The target was a glutathione S-transferase N-terminal domain-containing protein from Actinomycetota.

Target sequence: MLTLYQAEWCPDSHRVRQRLTELGVPFVAMQVEPRPEDREELREASGDDAIPVLLTEDDDAIGGADAIIAWLDEHYAEPDTARGHRAQARAHRF

Starting nanobody (VHH), numbered sequentially along the chain: QVQLQESGGGLVQAGGSLRLSCAASGYTLSPSMTGWYRQAPGKEREFVAAILKSGSTIYADSVKGRFTISRDNAKNTVYLQMNSLKPEDTAVYYCAAQESRGGFKTYWGQGTQVTVSS

The two are predicted to dock like this:
């Protein structure tokens, strides 16, 4: 199971969650403290307090939305429903 | 304190090759990810490639098949082999390392200029 350190208000976290939705990939969403200096669990897992961070089952930690999305695209085939998810995202902005 | 130093940039004709190096100095920790970003004038910095703790590699779509990232742990050095270079690859290339333990943010190098002429 993939784990994503993220927050609802974080635009880069949103980019990653949108891609996970498009790919139909289940994940555990880990919440982080609002202040970076208070994110001890994330620093222990990844060595960084910035979000988003993806933890893979192979004990890799990937920071930054672009790198995470590139990794997801390499490991998962895009399903036929992905374009429908993109259309919904354009229609229902948060 | 970890310091990253890029080298290997320069001027090259389109279709040519360059190899960038990123050497870590100071206390070297086990980074969770070491990679390359680039920034062209007037553009935002973009992800290029990374190598993970496991040895797995990640590439941006724009460089897949042309660039290869590798790591020499004995030398604390990460390499970016850039083949089939295009004018759009022109940018300052930055090495970045993310700490794998001890609660630390991304370390950045000073950058090395790559210029691809047509």
């Amino acid at each position: 199971m993939l784990t994503l350190y993220q927050a609802e208000w974080c635009p880069d976290s949103h980019r990653v969650r949108q891609r996970l939705t498009e790919l139909g990939v289940p994940f555990v969403a880990m919440q982080v403290e609002p202040r970076p200096e208070d994110r001890e669990e994330l620093r222990e897992a990844s060595g960084d307090d910035a979000i988003p961070v993806l933890l893979t089952e192979d004990d890799d930690a990937i920071g930054g939305a672009d790198a995470i999305i590139a990794w997801l695209d390499e490991h998962y085939a895009e399903p036929d429903t992905a374009r429908g998810h993109r259309a919904q995202a354009r229609a229902h902005r948060f | 304190q970890v310091q990253l130093q890029e080298s290997g940039g320069g001027l090259v004709q389109a279709g040519g090759s360059l190899r960038l190096s990123c050497a870590a100095s100071g206390y070297t920790l086990s980074p969770s990810m070491t990679g390359w970003y680039r920034q062209a004038p007037g553009k935002e910095r973009e992800f290029v490639a990374a190598i993970l703790k496991s040895g797995s590699t990640i590439y941006a779509d724009s460089v897949k098949g042309r660039f290869t990232i590798s790591r020499d742990n004995a030398k604390n050095t990460v390499y970016l082999q850039m083949n089939s270079l295009k004018p759009e690859d022109t940018a300052v290339y930055y090495c970045a390392a993310q700490e794998s333990r001890g609660g630390f943010k991304t370390y950045w190098g000073q950058g090395t200029q790559v210029t691809v002429s047509s």

All structures and binding outcomes described here were computed, and none was measured.

Trial 1 made S32->T in the binder's CDR1 and S100->A in CDR3, and predicted binding was essentially unchanged. S32 had hydrogen-bonded to the backbone of target S46, whereas T32 only grazed target S46 and A61. A100 lost the serine's faint contact with target residues 44 to 47. Neither serine seemed essential, and the starting design remained the template, the best design so far.

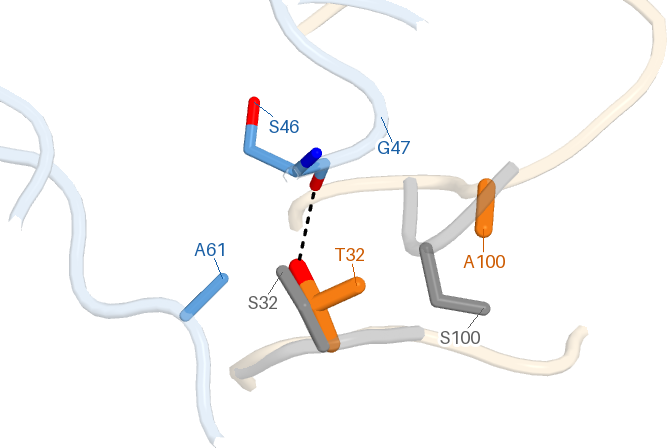
S32->T and S100->A near target S46, G47 and A61, with old side chains in gray, new ones in orange and target residues in blue. Each close-up shows one of several predicted models, with close polar atoms joined by dashes; some don't hold up in repeat predictions, and the text doesn't count them.

Trial 2, S54->H with Y59->F in CDR2, was computed to be unfavorable. S54 had hydrogen-bonded to target D60 through both backbone and side chain, while Y59 had only brushed target A70. The variant could not be placed reliably. Losing the small hydroxyl beside the target carboxylate was the likelier cause, though the substitutions were not tested separately.

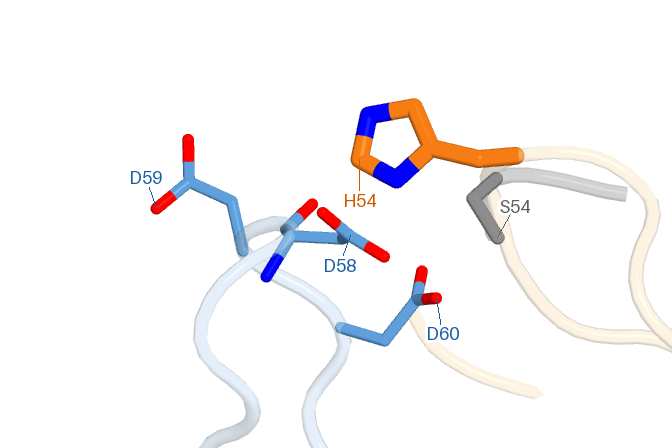
S54->H beside target D58, D59 and D60.

Trial 3 put G103->Y and K105->Y into CDR3 and performed on a par with the template in silico. Both original residues had lain at the fringe of the interface, near target G47. Y103 stayed peripheral, and Y105 bonded to target D48 through its backbone, so neither ring found a surface to pack against.

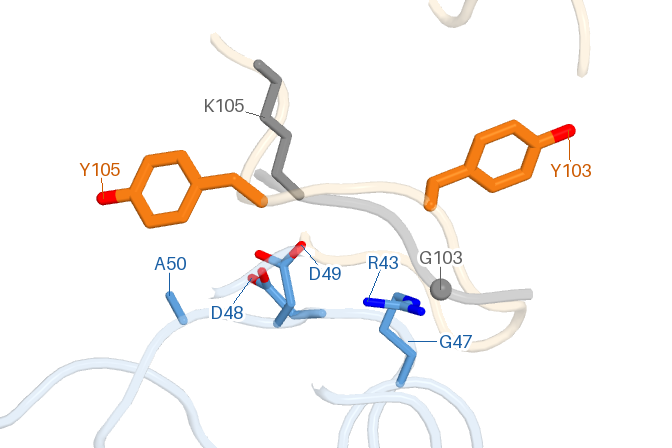
G103->Y and K105->Y with target R43 and the loop from G47 to A50.

Trial 4 combined S56->R in CDR2 with S100->G in CDR3 and was predicted to destabilize the complex severely. The serines had made only glancing contacts, S56 with target D60 and S100 with target residues 44 to 47. Those contacts did not explain so large a loss, and the variant gave no dependable structure to inspect.

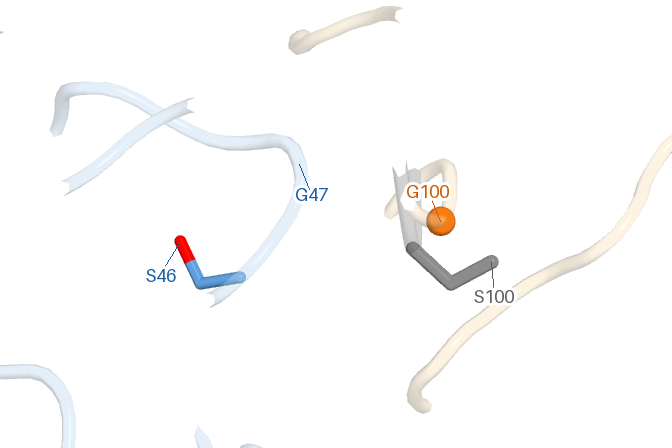
S100->G near target S46 and G47.

Trial 5, L52->I and I58->V in CDR2, left the nanobody much less likely to bind, by the model. L52 had packed against target D60 and I62, and I58 against target I62, A70 and W71. No convincing binding mode remained. Moving a branch point and removing a methyl group both preserve hydrophobicity, so the result suggested that side-chain shape mattered around target I62.

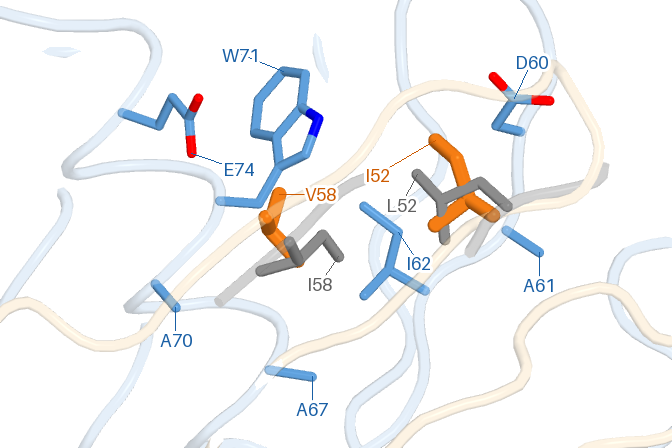
L52->I and I58->V around target D60, I62, A70 and W71.

Trial 6 introduced S54->N in CDR2 with K105->T and T106->H in CDR3, and it underperformed badly in silico. S54 and T106 had each used backbone and hydroxyl to hold a target aspartate, D60 and D48 respectively, while K105 had been marginal. The variant's placement was uncertain. Replacing both hydroxyl-bearing residues with larger ones plausibly disturbed both polar anchors.

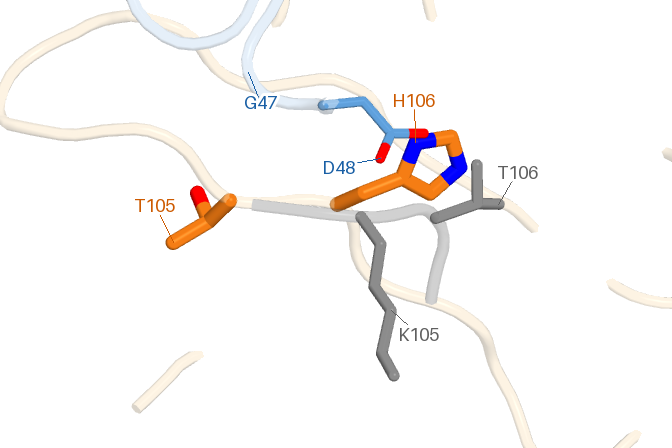
T106->H and K105->T beside target G47 and D48.

Trial 7, I58->D in CDR2 with G103->H in CDR3, was computed to be strongly unfavorable. G103 had only skimmed target R43 and G47, but I58 had rested on the nonpolar patch of target I62, A70 and W71. Burying a carboxylate there would be costly, which probably explained why no reliable complex emerged.

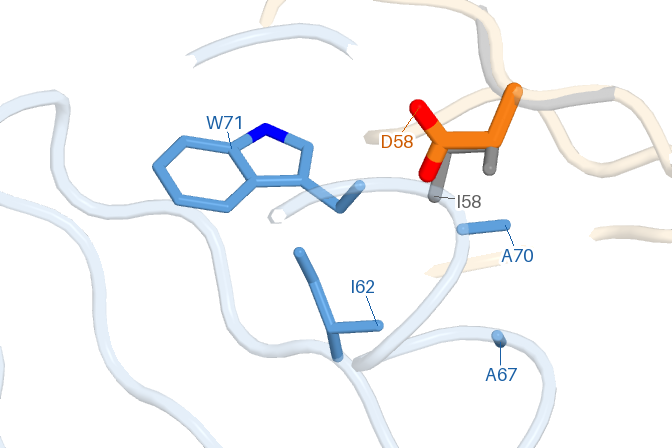
I58->D, laid onto the template's pose, with target I62, A67, A70 and W71.

Trial 8 paired L52->M in CDR2 with E99->N in CDR3 and was predicted to destabilize the complex greatly. L52 had leaned on target D60 and I62, and E99 had packed against target G47 and shared a backbone hydrogen bond with it. The variant had no well-defined position. Asparagine could in principle make the same backbone bond, so suspicion fell more on the flexible methionine.

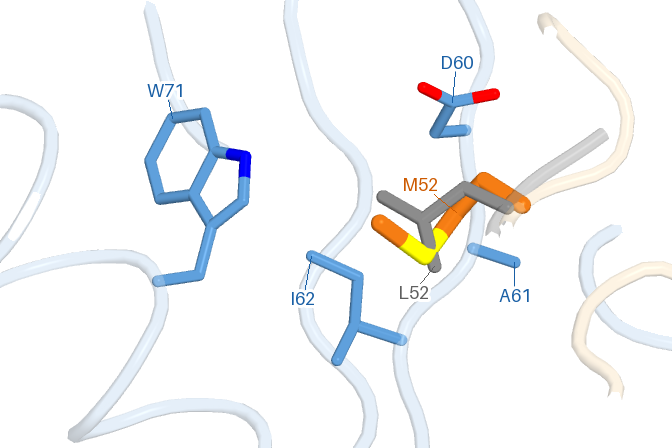
L52->M among target D60, A61, I62 and W71.

Trial 9 made S56->D in CDR2 and F104->G in CDR3, and it outperformed the template by a wide margin in silico. Where S56 had just reached target D60, D56 hydrogen-bonded to target W71 and H75, whose ring nitrogens can donate to a carboxylate. G104 gave up the backbone bonds of F104 to target G47 and D48, but the backbones of binder G103 and K105 picked up target R43 and G47, respectively. Binder M33 and Q98 lost some packing. The gain may have come from the aspartate, a freer CDR3 or both, and the variant became the template.

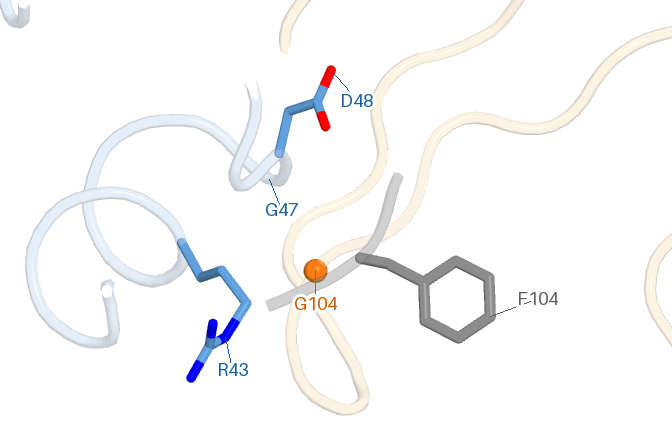
F104->G near target R43, G47 and D48.

Trial 10, G103->D and T106->S in CDR3, was computed to be favorable. In this template T106 had retained only a light touch on target G47 and D48, and the smaller S106 restored a hydrogen bond to that aspartate, against which binder Q98 now also packed. This may have outweighed the loss of the backbone bonds from position 103 to target R43 and from binder K105 to target G47. Both substitutions were kept.

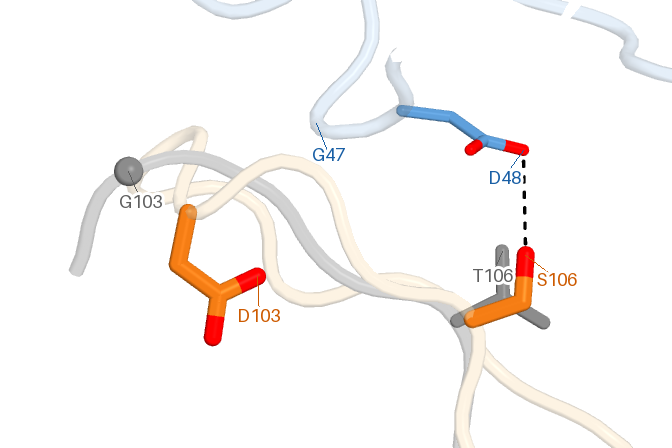
T106->S and G103->D with target G47 and D48.

Trial 11 brought in I58->F in CDR2 and G104->S in CDR3, leaving the design about as likely to bind, by the model. F58 kept the isoleucine's contacts and extended to target A67 and E74. S104, unlike the loosely touching glycine, packed against target R43 and G47 and bonded to the backbone of the former, while binder Q98 came off target D48. The nonpolar patch apparently tolerated an aromatic ring, but neither substitution was retained.

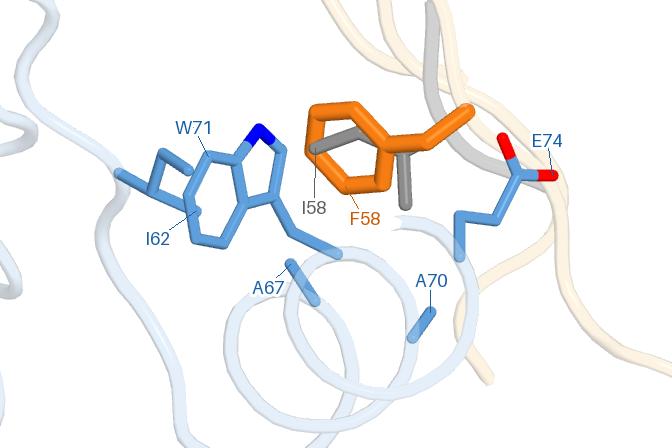
I58->F against target I62, A67, A70, W71 and E74.

Trial 12, M33->Y in CDR1 with G102->F in CDR3, underperformed heavily in silico. M33 had packed against target I62, whereas Y33 merely skirted it and its neighbors. F102 lost the glycine's slight contact with target R43 and G47. Binder S32 also released target S46, and new backbone bonds from binder K53 and K105 did not compensate. A rigid ring may have been unable to settle where methionine had.

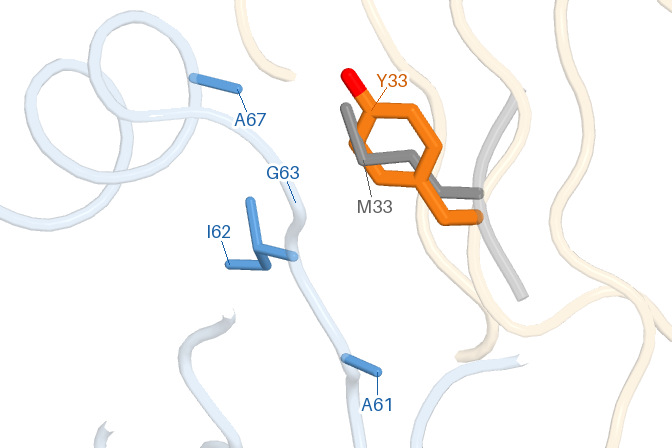
M33->Y near target A61, I62, G63 and A67.

Trial 13 changed CDR3 by E99->N and D103->Q and was computed to be neutral. N99 turned a weak contact with target G47 into a backbone hydrogen bond, and Q103, like D103, hardly reached target R43. Gains elsewhere, including a salt bridge from binder K53 to target D59, came with losses at target S46 and D48. The template stood. The tolerance of N99 here pointed further toward L52->M as the problem in trial 8.

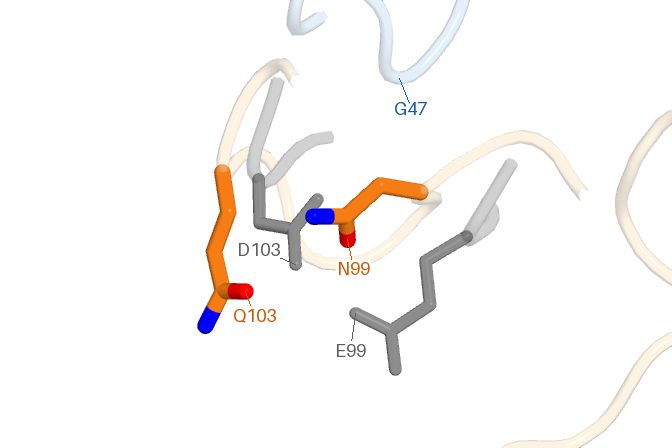
E99->N and D103->Q with target G47.

Trial 14, E99->R and S100->G in CDR3, was predicted to stabilize the complex. R99 remained as peripheral as E99, but G100 formed a backbone hydrogen bond with target G47, where S100 had lacked any lasting contact. The backbones of binder G102 and G104 engaged target D49 and binder M33 reached target G63, although binder S32 let go of target S46. Glycine may have let the loop lie closer, and arginine may have suited this acidic surface better than glutamate. Both entered the template. Since trial 4 had shared S100->G, S56->R now looked the likelier liability there, albeit in a different background.

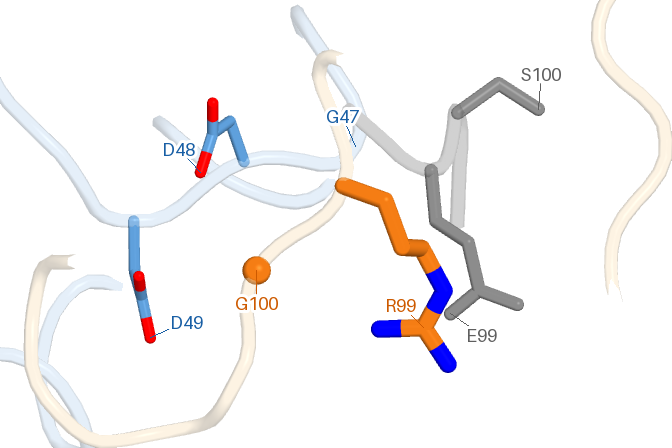
S100->G and E99->R by target G47, D48 and D49, with the old binder laid onto the new pose.

Trial 15 made S32->Q in CDR1 and K105->R in CDR3, and the variant was less likely to bind, by the model. Q32 went beyond the serine's light contact, packing against target S46 and A61 and bonding to the latter's backbone. Position 105 stayed marginal. Binder D56 and R99 gained bonds to target W71 and G47, but binder G100 and G102 lost theirs to target G47 and D49, so a shift in CDR3 may have cost more than was gained.

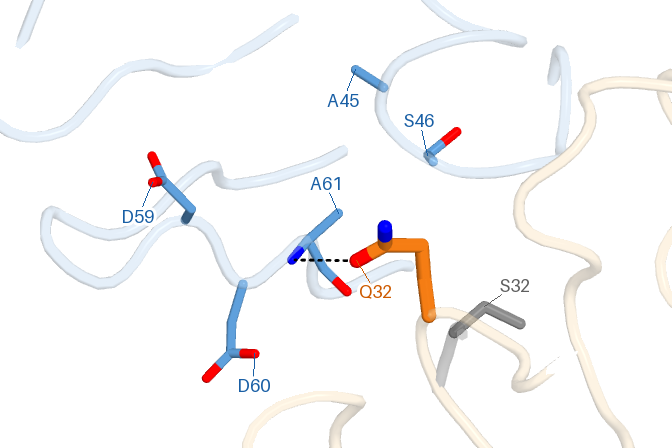
S32->Q near target A45, S46, D59, D60 and A61.

Trial 16 combined I58->R in CDR2 with Q98->L and G104->F in CDR3 and was computed to be highly unfavorable. I58 had covered target I62, A70 and W71, Q98 had rested on target D48, and the G104 backbone had bonded to target D49. The model found no trustworthy arrangement. A charge on the nonpolar patch, a leucine beside a carboxylate or renewed bulk in the loop could each have contributed.

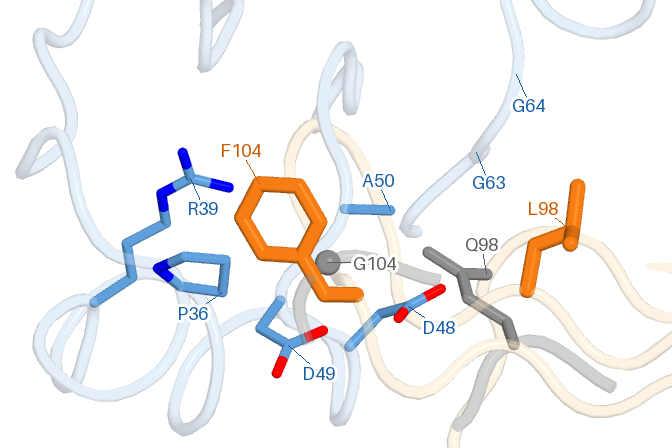
Q98->L and G104->F, laid onto the template's pose, with target residues including D48, D49 and G63.

Trial 17, P31->S and S32->Q in CDR1 with K105->R in CDR3, outperformed the template in silico. Q32 packed against target S46 and bonded to its backbone, where S32 had made scant contact, and R105 only grazed target D49. The variant differed from that of trial 15 by P31->S alone, so this substitution turned the outcome around. Neither P31 nor S31 held a steady target contact, suggesting an indirect effect, perhaps a less constrained CDR1 that seated Q32 better. All three substitutions were carried forward.

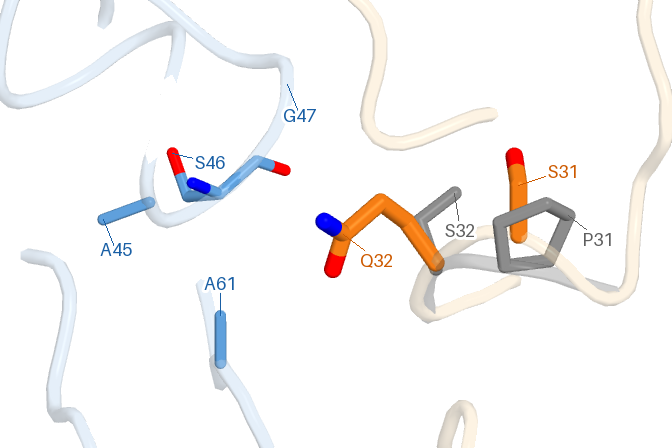
S32->Q and P31->S near target A45, S46, G47 and A61.

The trial 17 design was the best overall, with a confidently modelled interface and far better predicted binding than the start. It carried P31->S, S32->Q, S56->D, E99->R, S100->G, G103->D, F104->G, K105->R and T106->S.

Final sequence: QVQLQESGGGLVQAGGSLRLSCAASGYTLSSQMTGWYRQAPGKEREFVAAILKSGDTIYADSVKGRFTISRDNAKNTVYLQMNSLKPEDTAVYYCAAQRGRGDGRSYWGQGTQVTVSS

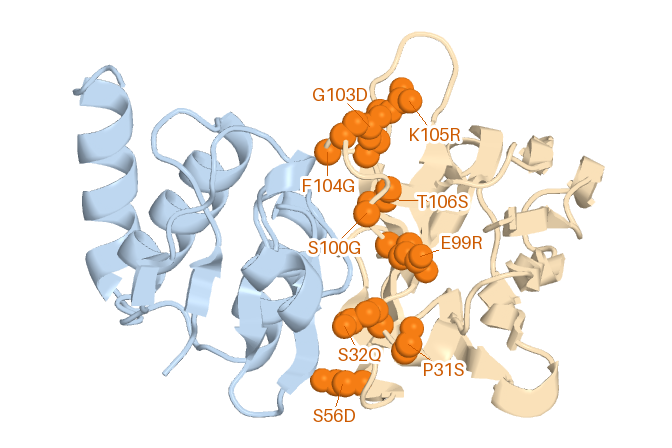
The whole final complex, with the target in pale blue, the binder in pale orange and side chains that differ from the start as orange spheres.

Against this target, the predictions favored a hydrophobic center: binder M33, L52 and I58 around target I62, with framework F47 on target D66 and A67. Position 58 appeared to need a sizable nonpolar side chain, either isoleucine or phenylalanine. Around that center, they favored small hydroxyls at binder S54 and S106 for target D60 and D48, and lysines at binder 53 and 64 for salt bridges with target D59 and E74. Binder Q98 bonded to the target backbone, as did Q32, which was favored only alongside S31. Aspartate at binder 56 accompanied the largest predicted gain, although its hydrogen bonds did not persist in the final model.

In CDR3, the predictions favored glycines at 100, 102 and 104, in a loop that met target G47, D48 and D49 mainly through its backbone. They disfavored variants with a charge at binder 58, altered shape at 52, a larger residue at 54, arginine at 56, or aromatics at 33 and 102 together, though none of these substitutions was tested alone.